A glutamate on one helix of the target, a SnoaL-like domain-containing protein from Actinomycetota, meets all three CDR loops of the starting nanobody. No binder here has been made or tested; structures and outcomes alike are computed.

Target: MAYDVEIVRRAFIAFEHRDAGALLEICSPHIVFEPVTARLAAGGEPYCGHAGMLRYLDDVARVWQELRPTPDRYRTGEGGLVVATGRVYAWGVGRVIDSPAGWLWRVEDGRITYGRVFGTAAGALEAAGMLTPDA

Starting binder: QVQLVESGGGLVRPGGSLRLSCAASGSTYDFLSMGWYRQAPGKQRELVARIYLIGSTNYADSVKGRFTISRDNAKNAVYLQMNSLKPEDTAVYYCNAVDDGFDLRNYWGQGTQVTVSS

In silico complex, binder last:
Amino acid sequence: MAYDVEIVRRAFIAFEHRDAGALLEICSPHIVFEPVTARLAAGGEPYCGHAGMLRYLDDVARVWQELRPTPDRYRTGEGGLVVATGRVYAWGVGRVIDSPAGWLWRVEDGRITYGRVFGTAAGALEAAGMLTPDA
Amino acid sequence: QVQLVESGGGLVRPGGSLRLSCAASGSTYDFLSMGWYRQAPGKQRELVARIYLIGSTNYADSVKGRFTISRDNAKNAVYLQMNSLKPEDTAVYYCNAVDDGFDLRNYWGQGTQVTVSS
């Protein structure tokens, strides 16, 4: 749990520095990653495996002049779930994003196996079943 | 535009079973969660069961062990298997889905009647 959050923090650092080596060290060879960039550069298809993560870094460079995710809160769940929430500032290809954001991650055996970016903190929490359990 | 269509409701005797189905049509968004709510006459709408994108579930205490929610992502469908039905389960059952839009939009079906009576 605290260890899983640390793996996710390392991923955000690797994304910030566009450090392919660091990123691949913490990603499962079977990772599935669904960022907003996939909708803009990959037709909405997820990035899969280490090759997909390398393609993700290439697509980020093409799509965004600046992409600045700022996670500032973390929650953990069963099965290696980590939800990060915060903000994203990004611009490129005729668009500007400056909004709340959420990230859903799954960590297994010290490696990220799944990641998805949401346009709201509430969306990530809802996808994880953490938003409103008291109906 | 997204539309949710329920089916499988009806009249059943106490102890019987029903299976509710709900299929989404229209836009092909991934749903962050799908679920079932119910409303009996004179009562507020209440949660029955939800299933989330990651596969976890949440059940009302009154249905735990008797009802099972499941989801078919390929068909954009959600199901509620209702076993050991009791008269207090009588209600209109509504399908709900939450989309992956920036507004976190909720969609509701029109409801299907379930009546448990001797």

Numbering is sequential along each chain, not by antibody convention. That glutamate, E126, touches the binder's L32, S33, R50, Y52 and V98. On a target strand, R116 pairs with the binder's D30 and D100.

## Positions 28 and 101

Does binding get better or worse with T28->W + G101->N? Worse, the prediction says. Neither T28 in CDR1 nor G101 in CDR3 holds a steady target contact, so the starting contacts offer no explanation. The variant cannot be placed reliably.

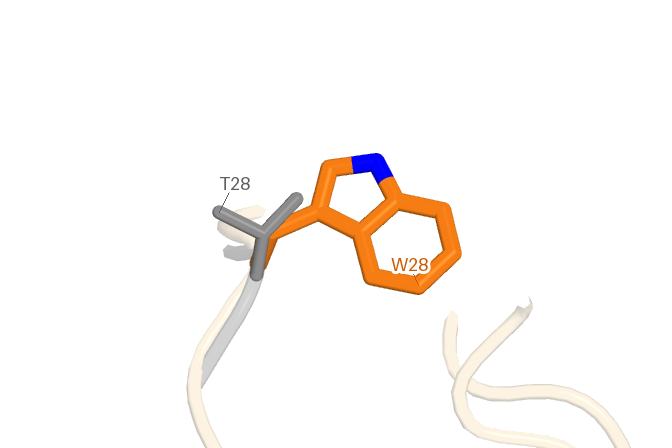
T28->W, with no target residue near enough to draw; close-ups show old side chains gray, new ones orange and target residues blue. Dashes in these pictures mark polar contacts in a single prediction; the description keeps to bonds found in a majority of the models.

## Positions 29 and 32

What happens if Y29->F + L32->V goes into CDR1? Predicted binding decreases. Y29 has no lasting contact, while L32 rests against the target's F118, G123, E126 and A127. Valine reaches less far, but with the variant's position uncertain, neither mutation can be blamed.

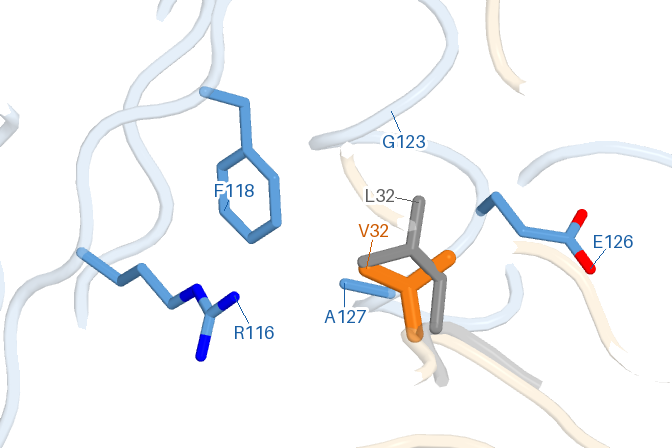
L32->V beside target R116, F118, G123, E126 and A127.

## Positions 32 and 33

Does L32->F + S33->T favour binding or disfavour it? It strongly disfavours it, as modelled. S33 hydrogen-bonds to the target's E126, next to where L32 packs. Enlarging both may crowd the target helix, though no trustworthy complex emerges to show this.

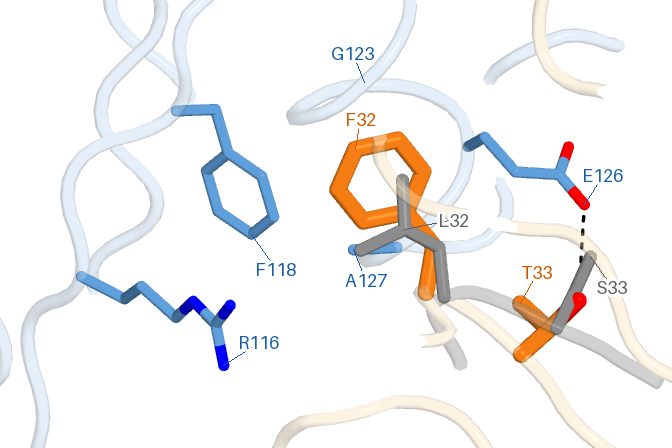
L32->F + S33->T near target F118, G123, E126 and A127.

## Positions 30 and 52

Is the D30->G + Y52->F variant a better binder than the running best, still the starting design? Yes, it is predicted to be, and it takes over. Glycine gives up D30's salt bridge with the target's R116 but also removes a negative charge beside E34, plausibly relieving repulsion. In CDR2, F52 covers E126 and G129 as tyrosine did. The binder's Y29 now leans on R39 and hydrogen-bonds to R116 through its backbone, while its L104 leaves G123.

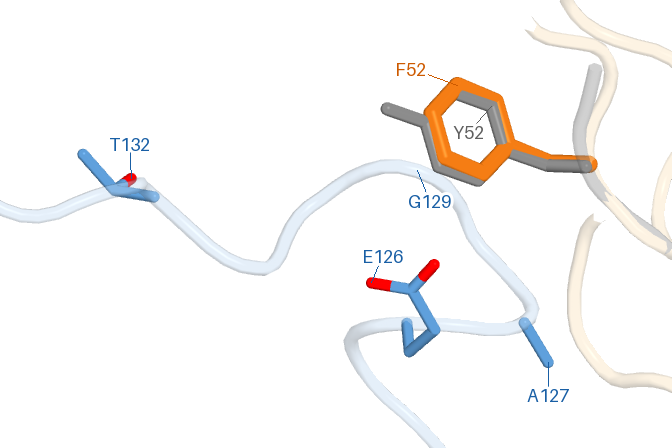
Y52->F beside target E126, A127 and G129.

## Positions 29 and 32 again

Is Y29->F + L32->V worth pursuing on this background? No, it is predicted to bind much worse. Y29 now has contacts with the target's R39 and R116 at stake, alongside L32's packing. No dependable arrangement emerges to show what fails.

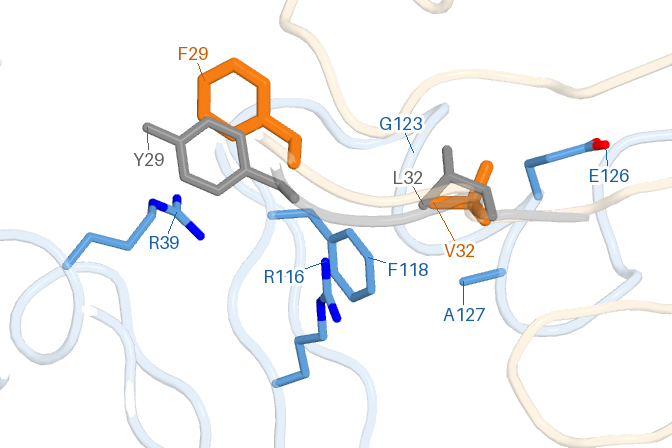
Y29->F + L32->V near target R39, R116, F118 and E126.

## Positions 52, 54 and 98

Does F52->Y + I54->V + V98->I damage binding? It doesn't; predicted binding improves, and all three mutations carry forward. Y52 and, in CDR3, I98 keep their predecessors' contacts. V54 stops packing against the target's R106 but still nestles among its L81, L104 and A128, retaining backbone hydrogen bonds to R106 and A127. Valine seems sufficient for this hydrophobic patch, though such similar contacts leave the gain unexplained.

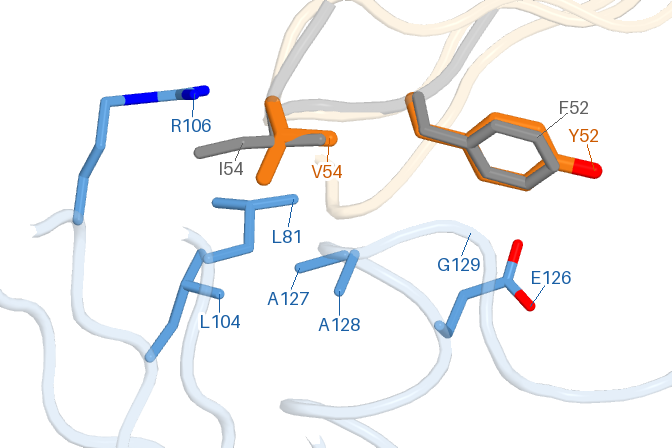
F52->Y + I54->V near target L81, L104, R106, E126 and A128.

## Positions 29 and 104

Is binding better or worse with Y29->F + L104->I? Much worse, by prediction. F29 loses tyrosine's hold on the target's R39 and only grazes R116. In CDR3, I104 leaves A122 and merely brushes T120 and G123, while the binder's F102 loses G119. Isoleucine branches nearer the backbone and may fit less well, but both loops loosen.

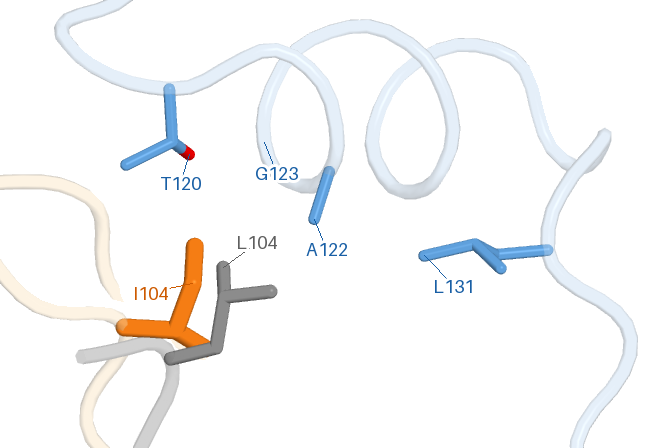
Binder L104->I beside target T120, A122 and G123.

## Positions 29 and 102

What does Y29->F + F102->W do to binding? It falls sharply in the model. F102 lies against the target's G119, where a larger ring may not fit. Y29's contacts with R39 and R116 are also at risk, and the complex is too uncertain to separate the effects.

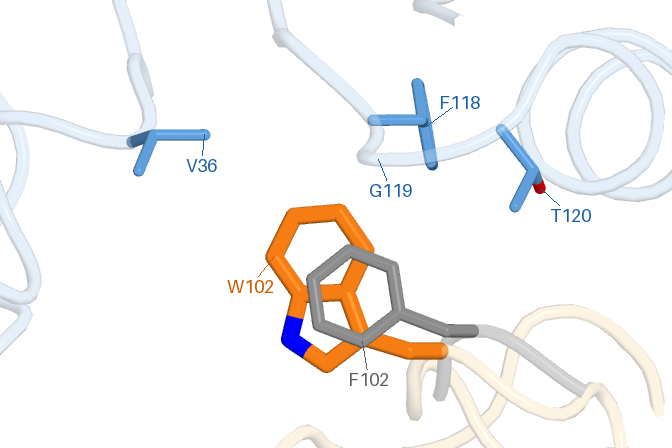
F102->W near target F118, G119 and T120.

## Positions 29 and 100

Does Y29->F + D100->N help binding or hinder it? The computation says it hinders it. D100 in CDR3 forms salt bridges with the target's R39 and R116 and packs against F118; neutral asparagine only skims R116 and F118. F29 makes no stable contact, and the binder's L53 loses F118. The missing charge may contribute.

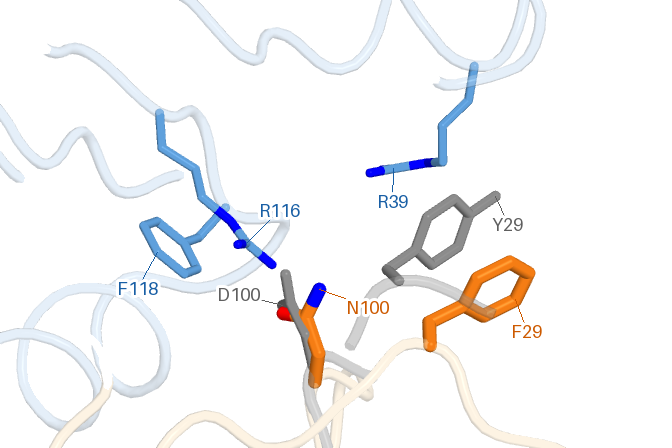
Y29->F + D100->N beside target R39, R116 and F118.

## Positions 29 and 53

Does Y29->T + L53->R outdo the running best? No, it is predicted to be a far poorer binder. Threonine removes the ring lying on the target's R39. L53 in CDR2 touches R116, F118 and A127, so arginine would bring positive charge near R116. Repulsion is only an inference, since the variant's placement is unreliable.

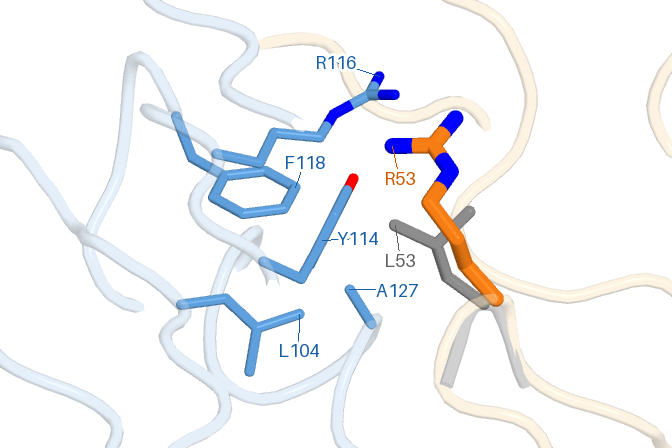
L53->R laid onto the earlier design's pose, near target R116, F118 and A127.

## Positions 54 and 100

Is V54->W + D100->E worth pursuing? No, modelled binding is much worse, with no convincing complex. Tryptophan may overfill valine's place among the target's L81, L104 and A128. Glutamate keeps D100's charge but extends it, possibly upsetting the pairing with R39 and R116.

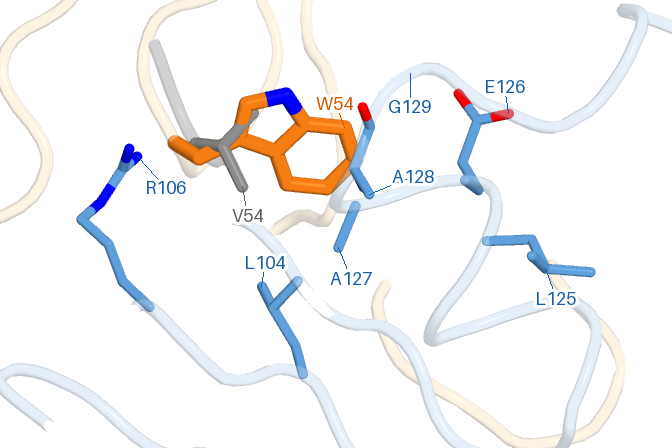
V54->W laid onto the earlier design's pose, near target L104, R106, A127 and A128.

## Positions 31 and 32

Does F31->P + L32->V harm binding? It doesn't; computed binding improves, making this the running best. Neither residue at 31 steadily touches the target, and V32 keeps F118, E126 and A127 while releasing G123. The binder's G30 gains a backbone hydrogen bond to R116, and S33 packs against E126. D100 trades its salt bridges for a hydrogen bond to the backbone of G119, which F102 leaves. Proline may reshape CDR1 to suit a valine that fared poorly alongside F29.

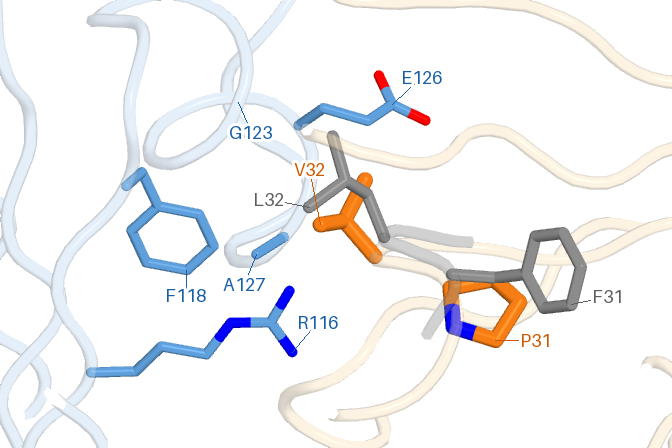
F31->P + L32->V near target R116, F118, E126 and A127.

## Positions 32, 100 and 103

Does binding get better or worse with V32->W + D100->H + D103->Q? Far worse, according to the model, which cannot settle on a complex. Tryptophan, like phenylalanine earlier, may be too bulky at 32. Histidine could disrupt D100's hydrogen bonds to the target's G119 and T120, whereas D103 has only a glancing touch on T120 to lose.

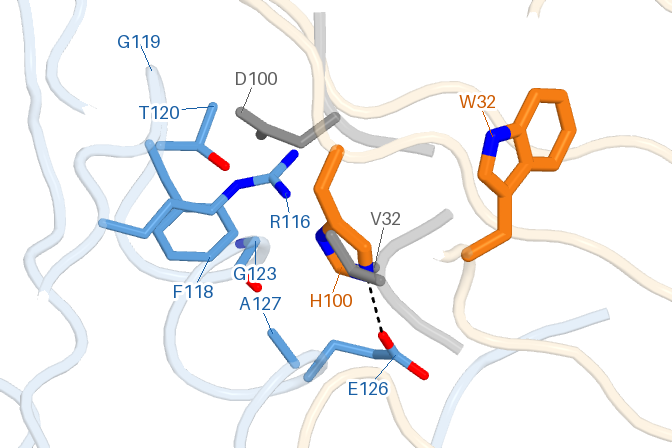
V32->W + D100->H near target F118, G119, T120 and E126.

## Positions 52 and 53

What happens on introducing Y52->I + L53->K? Expected binding drops steeply, and the binder's position becomes unclear. Isoleucine removes the flat ring covering the target's E126 and G129. Lysine, like arginine before it, puts a charge where L53 packs and backbone-bonds with A127. Either could be costly.

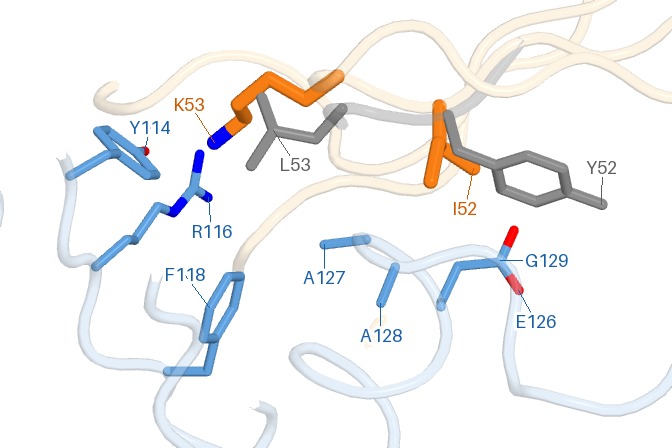
Y52->I + L53->K laid onto the earlier design's pose, near target R116, E126, A127 and G129.

## Positions 30, 32 and 103

Does G30->S + V32->P + D103->E favour binding or disfavour it? Neither, the prediction suggests, so the running best stays. S30 keeps the backbone bond to the target's R116, P32 holds E126 and A127 without F118, and E103 still just grazes T120. D100 regains its R116 salt bridge, perhaps offsetting the lost links from binder Y29 to R116, R50 to E126, and D100 to T120's backbone.

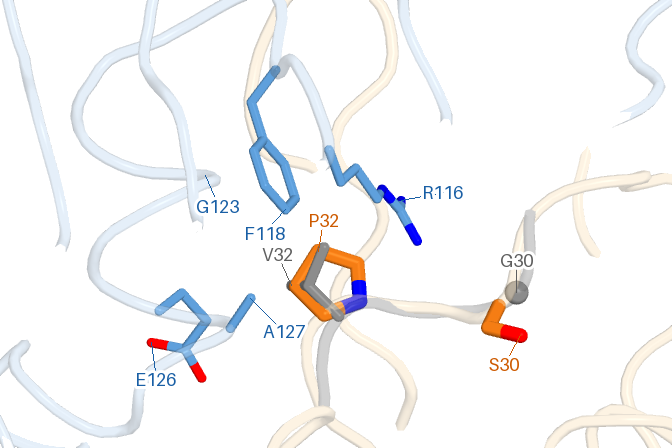
G30->S + V32->P beside target R116, F118, E126 and A127.

## Positions 28 and 29

Is T28->W + Y29->F a better binder than the running best? Yes, it is predicted to be, and both mutations are kept. W28 lies against the target's R39 and G44, which threonine scarcely reached. Without the hydroxyl, F29 loses a hydrogen bond to P35's backbone, but keeps E34, G44 and its backbone bond to R116, adding packing on A38, E45, P46 and R116. The binder's R50 loses its E126 salt bridge. Both mutations appeared in losing variants, so their value probably depends on each other or on the altered CDR1.

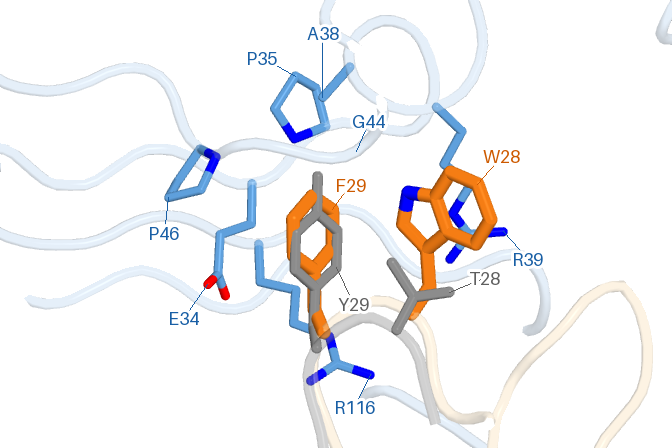
T28->W + Y29->F near target E34, A38, R39, G44, P46 and R116.

## What the target wants

This last variant is the overall best, with a confidently modelled interface and predicted binding far better than the start's.

Final binder: QVQLVESGGGLVRPGGSLRLSCAASGSWFGPVSMGWYRQAPGKQRELVARIYLVGSTNYADSVKGRFTISRDNAKNAVYLQMNSLKPEDTAVYYCNAIDDGFDLRNYWGQGTQVTVSS

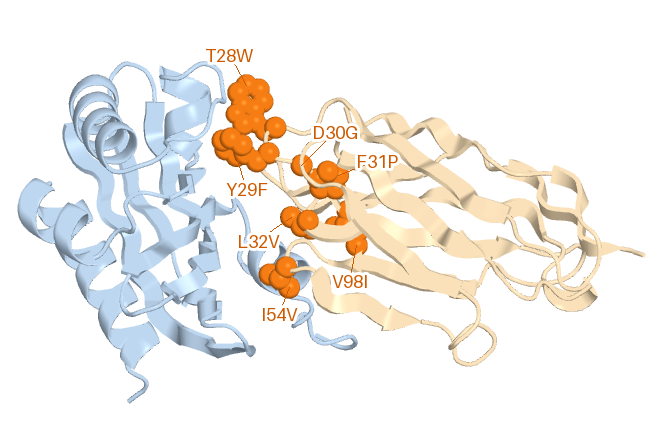
The final complex, target pale blue and binder pale orange, with side chains that differ from the start as orange spheres.

The predictions favour aromatic rings at binder positions 28 and 29, against the target's R39 and G44 region, together with a small uncharged residue at 30, proline at 31 and a compact hydrophobic residue at 32. Around the target's E126, they favour S33's hydroxyl, a ring at 52 and an aliphatic residue at 98. Binder L53 and V54 supply hydrophobic packing and backbone bonds to A127, D100 hydrogen-bonds to G119 and T120, and binder L104 rests on A122 and G123.

They disfavour bulky rings at 32 or 54, positive charge at 53, and the tested replacements of D100, F102 and the binder's L104. Mutations always came in groups, so each preference is an inference that may depend on the surrounding loop.